The target is a bacterial restriction endonuclease domain-containing protein.

Target sequence: MNYSHPISLKTLVQEDDIGVNAPIIHQSVIARLTAGLYPLYQSKKIPFEPLPETMLTEGYSSPVPDVLLYDHQTEEAKVIIEVCQNSGLKHDTSKIVKLIEDNAYGILEGFVFNYKTQQWLRYRLGDGGVATNSSFSEVLQVDLNTFV

Starting minibinder sequence: QTPAEEDARIQSVIDSLLAFRLAARRAGASREDIHAINELIIKTRELQGKLRREVRAAKSPAEVQRAVDDAAEALEKLHDEMIELQEQVRRNLQ

A model of the two together, with the target as the first chain:
């Protein structure tokens, strides 16, 4: 058996460009974020539970972030993360800004990860706008990029 | 009454609603009653967001004061709704 090079995230992103692996890559990033953060919650290094694809509130029209950090004490999501590729970037960025600015759900911090470029955007009230190349969560005190 | 003072009053109502929801769940309140509490939490948090945006956009002390006064009036109504909902949930649990 010939040894082959391991398949990297970059290789899977190329296949996503032709539409073959888009759902798998998106779900893989969600799984990596959730699994990477969960031990920090278990060890109490972060106070909020990472949950994939969970409604912000009970109801028919609730937004569903790709990953959220859930506060059991208030029953609110405090950090949200959206995972996209280039064509979804503007939409997901606008979504997190609106959710935080409307304040309806108590969200303190939002991120967008573009798995094609592997770049992060962050939004918080008081940042003066969307911060580029910004993966550090002030709320969680962790660098989210370590999990992707 | 300053914007910070009104923001804190809104936050106090939000905190009361969050505590109310937790207590209602533990007491076995219906899904309909919990939904009503959730809606009130959302409305009250949206009021806080609206106040913050209006104060940020204000170009004069008069505009700041109008934003604060409007928020205070809206908060009084939301607080009254909370009181009515607490009575409703109490009756439904009997």
């Amino acid at each position: 058996m010939n040894y082959s090079h391991p398949i990297s995230l970059k290789t899977l992103v190329q296949e996503d460009d032709i539409g073959v692996n888009a759902p798998i890559i998106h779900q893989s990033v969600i799984a990596r974020l959730t699994a990477g953060l969960y031990p920090l919650y278990q060890s109490k290094k972060i106070p909020f539970e990472p949950l994939p694809e969970t409604m912000l509130t009970e109801g028919y029209s609730s937004p569903v972030p790709d990953v959220l950090l859930y506060d059991h004490q208030t029953e609110e999501a405090k950090v949200i993360i959206e995972v996209c590729q280039n064509s979804g970037l503007k939409h997901d960025t606008s979504k997190i800004v609106k959710l935080i600015e409307d304040n309806a759900y108590g969200i303190l911090e939002g991120f967008v990860f573009n798995y094609k470029t592997q770049q992060w955007l962050r939004y918080r009230l008081g940042d003066g706008g969307v911060a580029t190349n910004s993966s550090f969560s002030e709320v969680l005190q962790v660098d989210l990029n370590t999990f992707v | 009454q300053t914007p910070a003072e009104e923001d804190a009053r809104i936050q106090s109502v939000i905190d009361s609603l969050l505590a109310f929801r937790l207590a209602a769940r533990r007491a076995g309140a219906s899904r309909e009653d919990i939904h009503a509490i959730n809606e009130l939490i959302i409305k009250t948090r949206e009021l806080q967001g609206k106040l913050r945006r209006e104060v940020r956009a204000a170009k004069s002390p008069a505009e700041v004061q109008r934003a604060v006064d409007d928020a205070a009036e809206a908060l009084e109504k939301l607080h009254d709704e909370m009181i009515e909902l607490q009575e409703q949930v109490r009756r439904n649990l009997q």

Every structure and every effect on binding described here came from computation, not experiment.

## Candidate 1: Arg25→Ala

Arg25→Ala was predicted to make the binder far less potent than its parent, the best design so far (here, the starting sequence). Arg25, in helix 1, had formed salt bridges with the target's Glu58 and Glu75. With alanine, no reliable bound arrangement emerged, probably because a methyl group offers neither the reach nor the charge to pair with those acids.

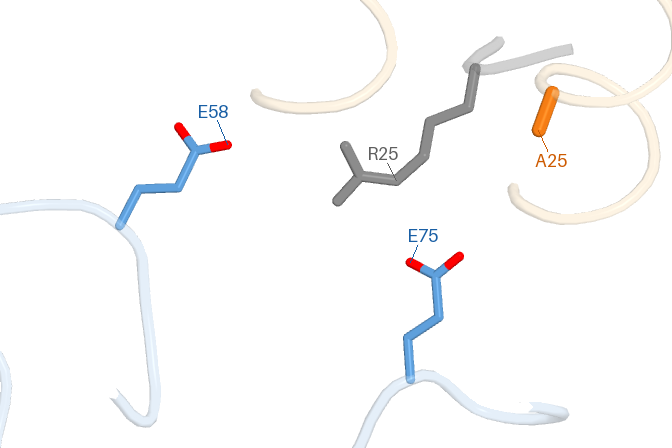
Arg25→Ala, with the old side chain in gray, the new one in orange and target residues Glu58 and Glu75 in blue. Throughout, dashed lines are the polar contacts of just the one model drawn; some don't hold up in repeat predictions, and the text doesn't count them.

## Candidate 2: Arg45→Val

Compared with the parent, the binder carrying Arg45→Val showed a large loss of predicted affinity. From helix 2, Arg45 had made a salt bridge to target Glu76, rested against Ala104 and Gly106, and hydrogen-bonded through its backbone to Asn103. The valine variant could not be placed with confidence, suggesting that arginine was valuable despite the like charge of target Lys78 nearby.

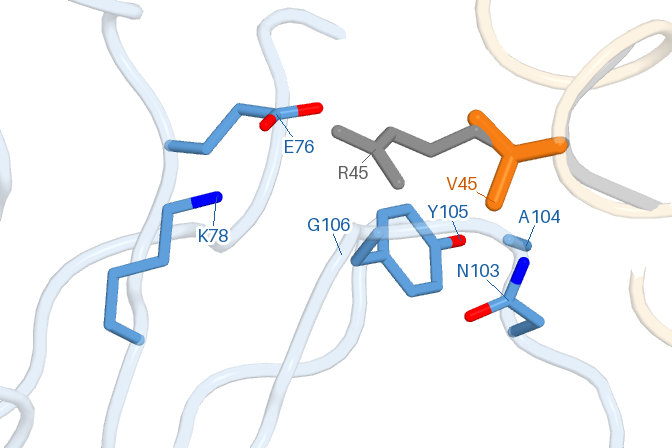
Arg45→Val laid onto the parent's pose, with target Glu76, Lys78 and Asn103 through Gly106.

## Candidate 3: Ile42→Val + Glu46→Leu

For Ile42→Val + Glu46→Leu, the prediction was a loss of affinity. Ile42, in helix 2, had nestled against target Thr57 and Tyr105, whereas the smaller valine only grazed Ala104. Leu46 kept glutamate's contact with target Ala104 and added Asp102. Poorer packing at position 42 is a plausible cause, though neither substitution was tested alone.

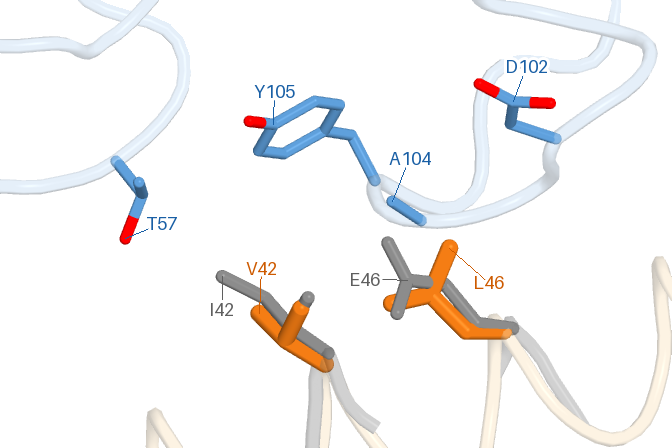
Ile42→Val + Glu46→Leu beside target Thr57, Asp102, Ala104 and Tyr105.

## Candidate 4: Ile41→Met

The next substitution was Ile41→Met, in helix 2, and modelled binding declined. Isoleucine had only brushed target Glu76, and methionine found no lasting partner. Elsewhere, binder Leu18 lost its packing with target Glu76, as did binder Ile42 with Tyr105. These losses may have outweighed new packing between binder Arg21 and target Glu75 and a new salt bridge from binder Arg31 to Glu58.

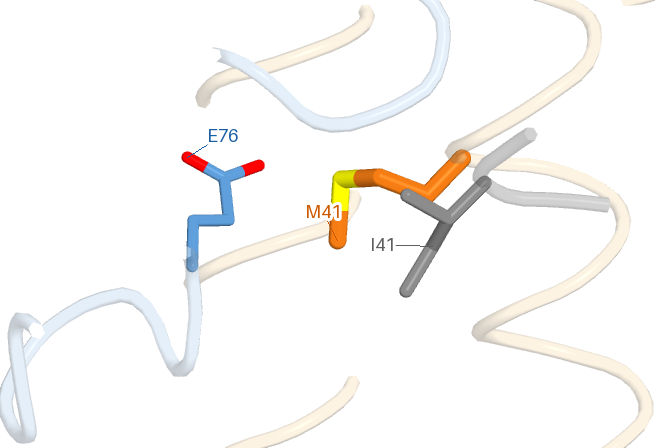
Ile41→Met near target Glu76.

## Candidate 5: Ile42→Arg

Ile42→Arg left the design a much weaker predicted binder, with no dependable bound structure. A long, charged side chain may fit poorly where isoleucine had offered a compact, nonpolar surface to the target's Thr57 and Tyr105.

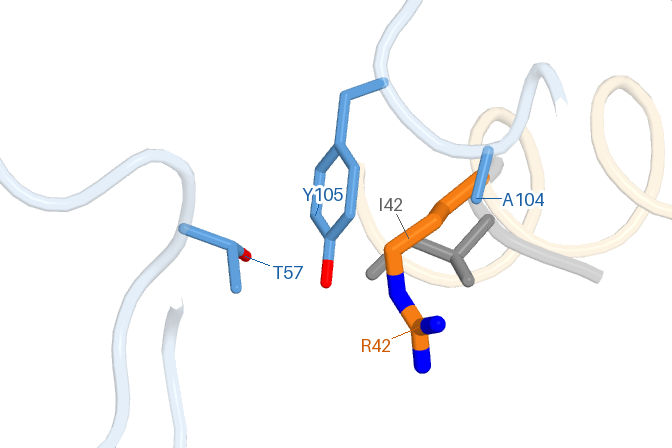
Ile42→Arg with target Thr57, Ala104 and Tyr105.

## Candidate 6: Arg45→Lys

Arg45→Lys was expected to render the binder far less potent than the parent. Lysine kept the positive charge but, like valine, yielded no convincing complex. Charge alone therefore seemed insufficient. Arginine's longer reach and flat guanidinium group may be what let it pair with target Glu76 while lying against Ala104 and Gly106.

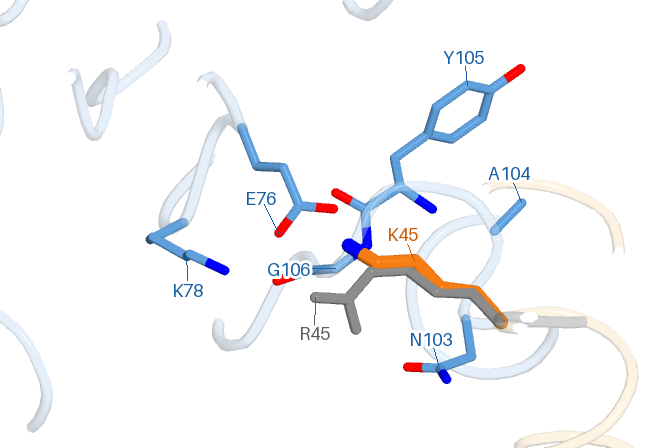
Arg45→Lys laid onto the parent's pose, with target Glu76, Lys78 and Asn103 through Gly106.

## Candidate 7: Asn38→Ser + Glu46→Lys

Against the parent, the binder carrying Asn38→Ser + Glu46→Lys gained predicted affinity and became the new parent. In helix 2, Asn38 had skimmed target Thr57 and Glu58, while serine skimmed only Thr57. Lys46 leaned on target Ala104 just as glutamate had. Extra positive charge might suit this acidic surface, but the contacts did not explain the gain or single out either substitution.

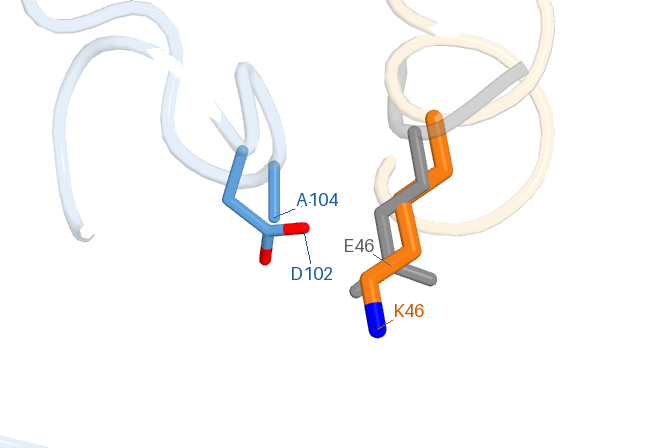
Glu46→Lys near target Asp102 and Ala104.

## Candidate 8: His35→Val

His35→Val gave a predicted affinity gain and was carried forward. Histidine, in helix 2, had hydrogen-bonded to the backbone of target Glu58, while valine made only glancing contact with Glu58 and Gly59. However, binder Ser38 gained its own hydrogen bond to Glu58. The smaller side chain may have let the helix settle more comfortably against this target loop.

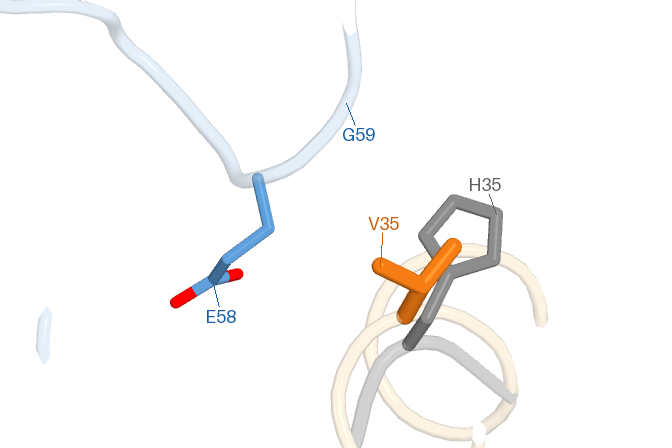
His35→Val beside target Glu58 and Gly59.

## Candidate 9: Leu18→Tyr + Ile42→Asn + Gln48→Leu + Leu51→Phe

This candidate combined Leu18→Tyr + Ile42→Asn + Gln48→Leu + Leu51→Phe. Computed binding fell sharply. In helix 1, Tyr18 added a hydrogen bond to target Glu76 but gave up leucine's packing against Thr74. Leu48 lost glutamine's hydrogen bond to target Asn103. Asn42 made only faint contacts, as isoleucine did in this parent, and position 51 remained without a steady partner.

Among other shifts, binder Arg25 lost its salt bridge to target Glu58 while binder Arg31 gained one. No single substitution could be blamed.

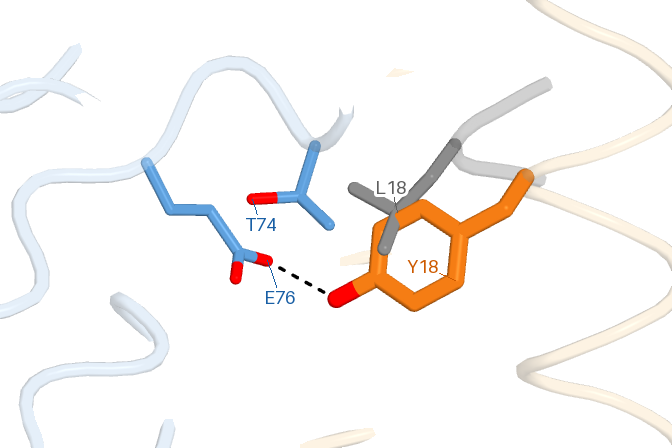
Leu18→Tyr with target Thr74 and Glu76.

## Candidate 10: Val35→Arg + Ser38→His

Val35→Arg + Ser38→His made for a far weaker binder in the prediction. Arg35 formed a salt bridge with target Glu58, and His38 traded serine's hydrogen bond to Glu58 for one to Thr57. In helix 1, however, Leu18 and Leu22 lost their packing against target Glu76 and Glu75, respectively, and Arg21 exchanged a hydrogen bond to Glu75's backbone for packing. The bulkier pair may have disturbed how the whole binder sat.

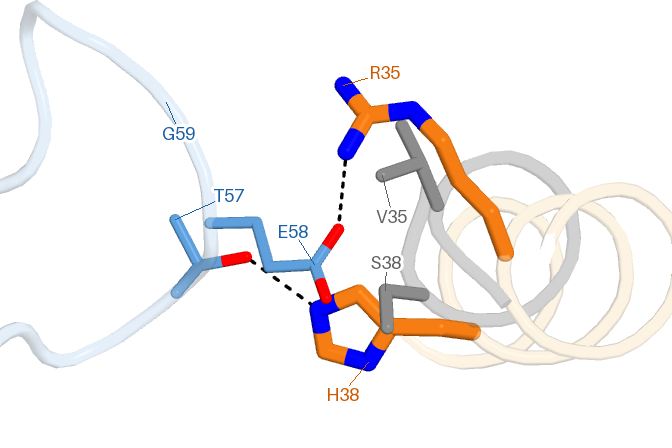
Val35→Arg + Ser38→His alongside target Thr57, Glu58 and Gly59.

## Candidate 11: Gln48→Gly

Gln48→Gly was predicted to make the binder much less potent than the parent. Glutamine's hydrogen bond to target Asn103 disappeared, and glycine made no stable contact in its place. Glycine also tends to destabilize helices, which may have added to the cost.

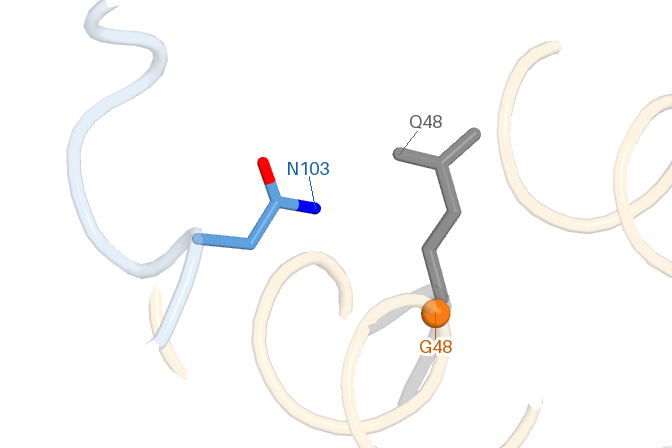
Gln48→Gly near target Asn103.

## Candidate 12: Ser38→Tyr

Relative to the parent, the binder with Ser38→Tyr showed a steep loss of computed affinity. Tyrosine lay against target Thr57 and hydrogen-bonded to the backbone of target Leu56. Serine's bond to Glu58 was gone, however, as was binder Leu22's contact with target Glu75. As with histidine, a ring here may have been too bulky to preserve the fit elsewhere.

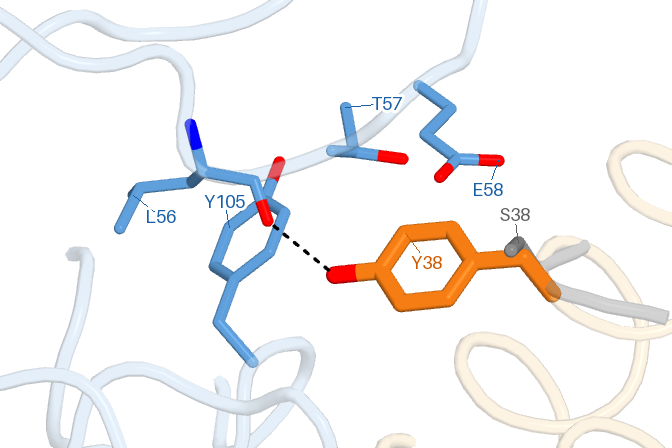
Ser38→Tyr with target Leu56, Thr57, Glu58 and Tyr105.

## Candidate 13: Ile37→Val + Ile42→Phe + Lys46→Ile + Arg52→Met

For Ile37→Val + Ile42→Phe + Lys46→Ile + Arg52→Met, all in helix 2, the prediction was a large affinity loss. In the parent, Lys46 had rested on target Ala104, Ile42 and Arg52 had touched the target lightly, and Ile37 had made no consistent contact. Phenylalanine may have crowded target Thr57 and Tyr105, but without a trustworthy bound structure the cause remained open.

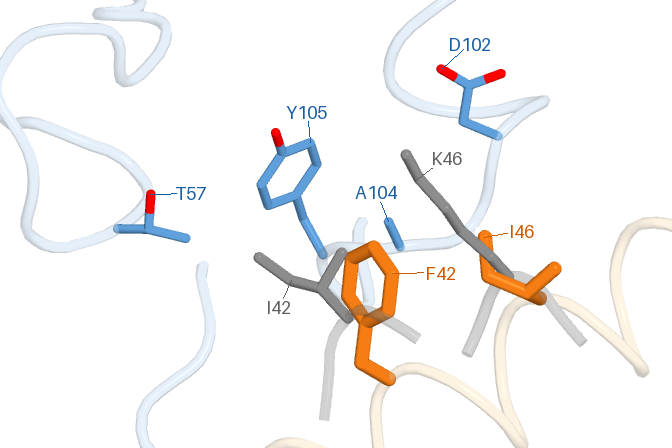
Ile42→Phe + Lys46→Ile beside target Thr57, Asp102, Ala104 and Tyr105.

## Candidate 14: Arg31→Glu + Ile42→Asn + Arg53→Glu + Arg56→Tyr

Helix 2 next received Arg31→Glu + Ile42→Asn + Arg53→Glu + Arg56→Tyr. Modelled binding dropped steeply, and no clear binding arrangement emerged. Binder Arg53 had hydrogen-bonded to the backbone of target Glu101, Arg56 had formed a salt bridge with its side chain, and Arg31 and Ile42 had made marginal contacts. Removing three arginines and adding two acids probably worked against the acidic target surface, although the individual effects could not be separated.

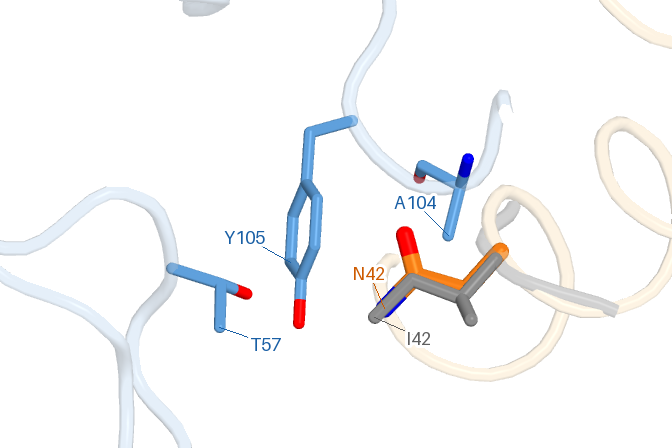
Ile42→Asn with target Thr57, Ala104 and Tyr105.

## Candidate 15: Leu22→Ile + Ile34→Met + Lys46→Glu + Glu73→Val

Leu22→Ile + Ile34→Met + Lys46→Glu + Glu73→Val left the design a stronger predicted binder, and all four were kept. Ile22 preserved the packing against target Glu75, and Glu46 that against Ala104. Met34 touched target Glu58 more lightly than isoleucine had, while binder position 73, in helix 3, had no steady target contact before or after. These contacts did not account for the gain, but the return to Glu46 suggested that lysine was not essential there.

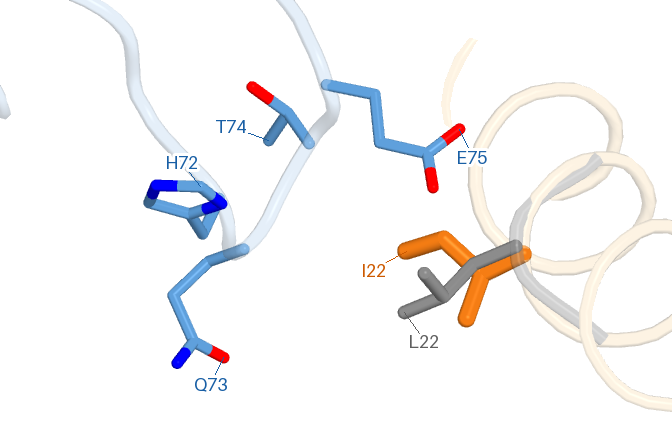
Leu22→Ile near target His72, Gln73, Thr74 and Glu75.

## What the predictions favor

Candidate 15 was the best design overall, with a confidently modelled interface and far better predicted binding than the start. It carried Leu22→Ile + Ile34→Met + His35→Val + Asn38→Ser + Glu73→Val.

Final sequence: QTPAEEDARIQSVIDSLLAFRIAARRAGASREDMVAISELIIKTRELQGKLRREVRAAKSPAEVQRAVDDAAVALEKLHDEMIELQEQVRRNLQ

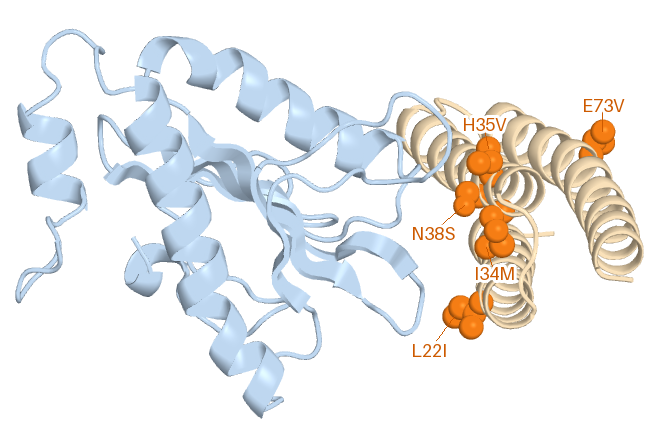
The final complex, with the target in pale blue, the binder in pale orange and side chains that differ from the start as orange spheres.

The predictions favor a binder that meets this target's acids with arginines: Arg21 at Glu75, Arg25 at Glu58 and Glu75, Arg45 at Glu76, and Arg53 and Arg56 at Glu101. The evidence is clearest for Arg25 and for Arg45, which even lysine could not replace. They also favor Gln48 as a hydrogen-bond partner for target Asn103.

Around these polar contacts, the preferred binder side chains are modest in size: Leu18 and Ile22 against the target's Thr74 to Glu76 stretch, Ile42 against Thr57 and Tyr105, and Val35 and Ser38 beside the Glu58 loop. Position 46 appears to accept either charge. The predictions argue against removing the key arginines, replacing Ile41 with methionine or Ile42 with arginine, and adding bulk around positions 35 and 38, where new local bonds came with lost contacts elsewhere.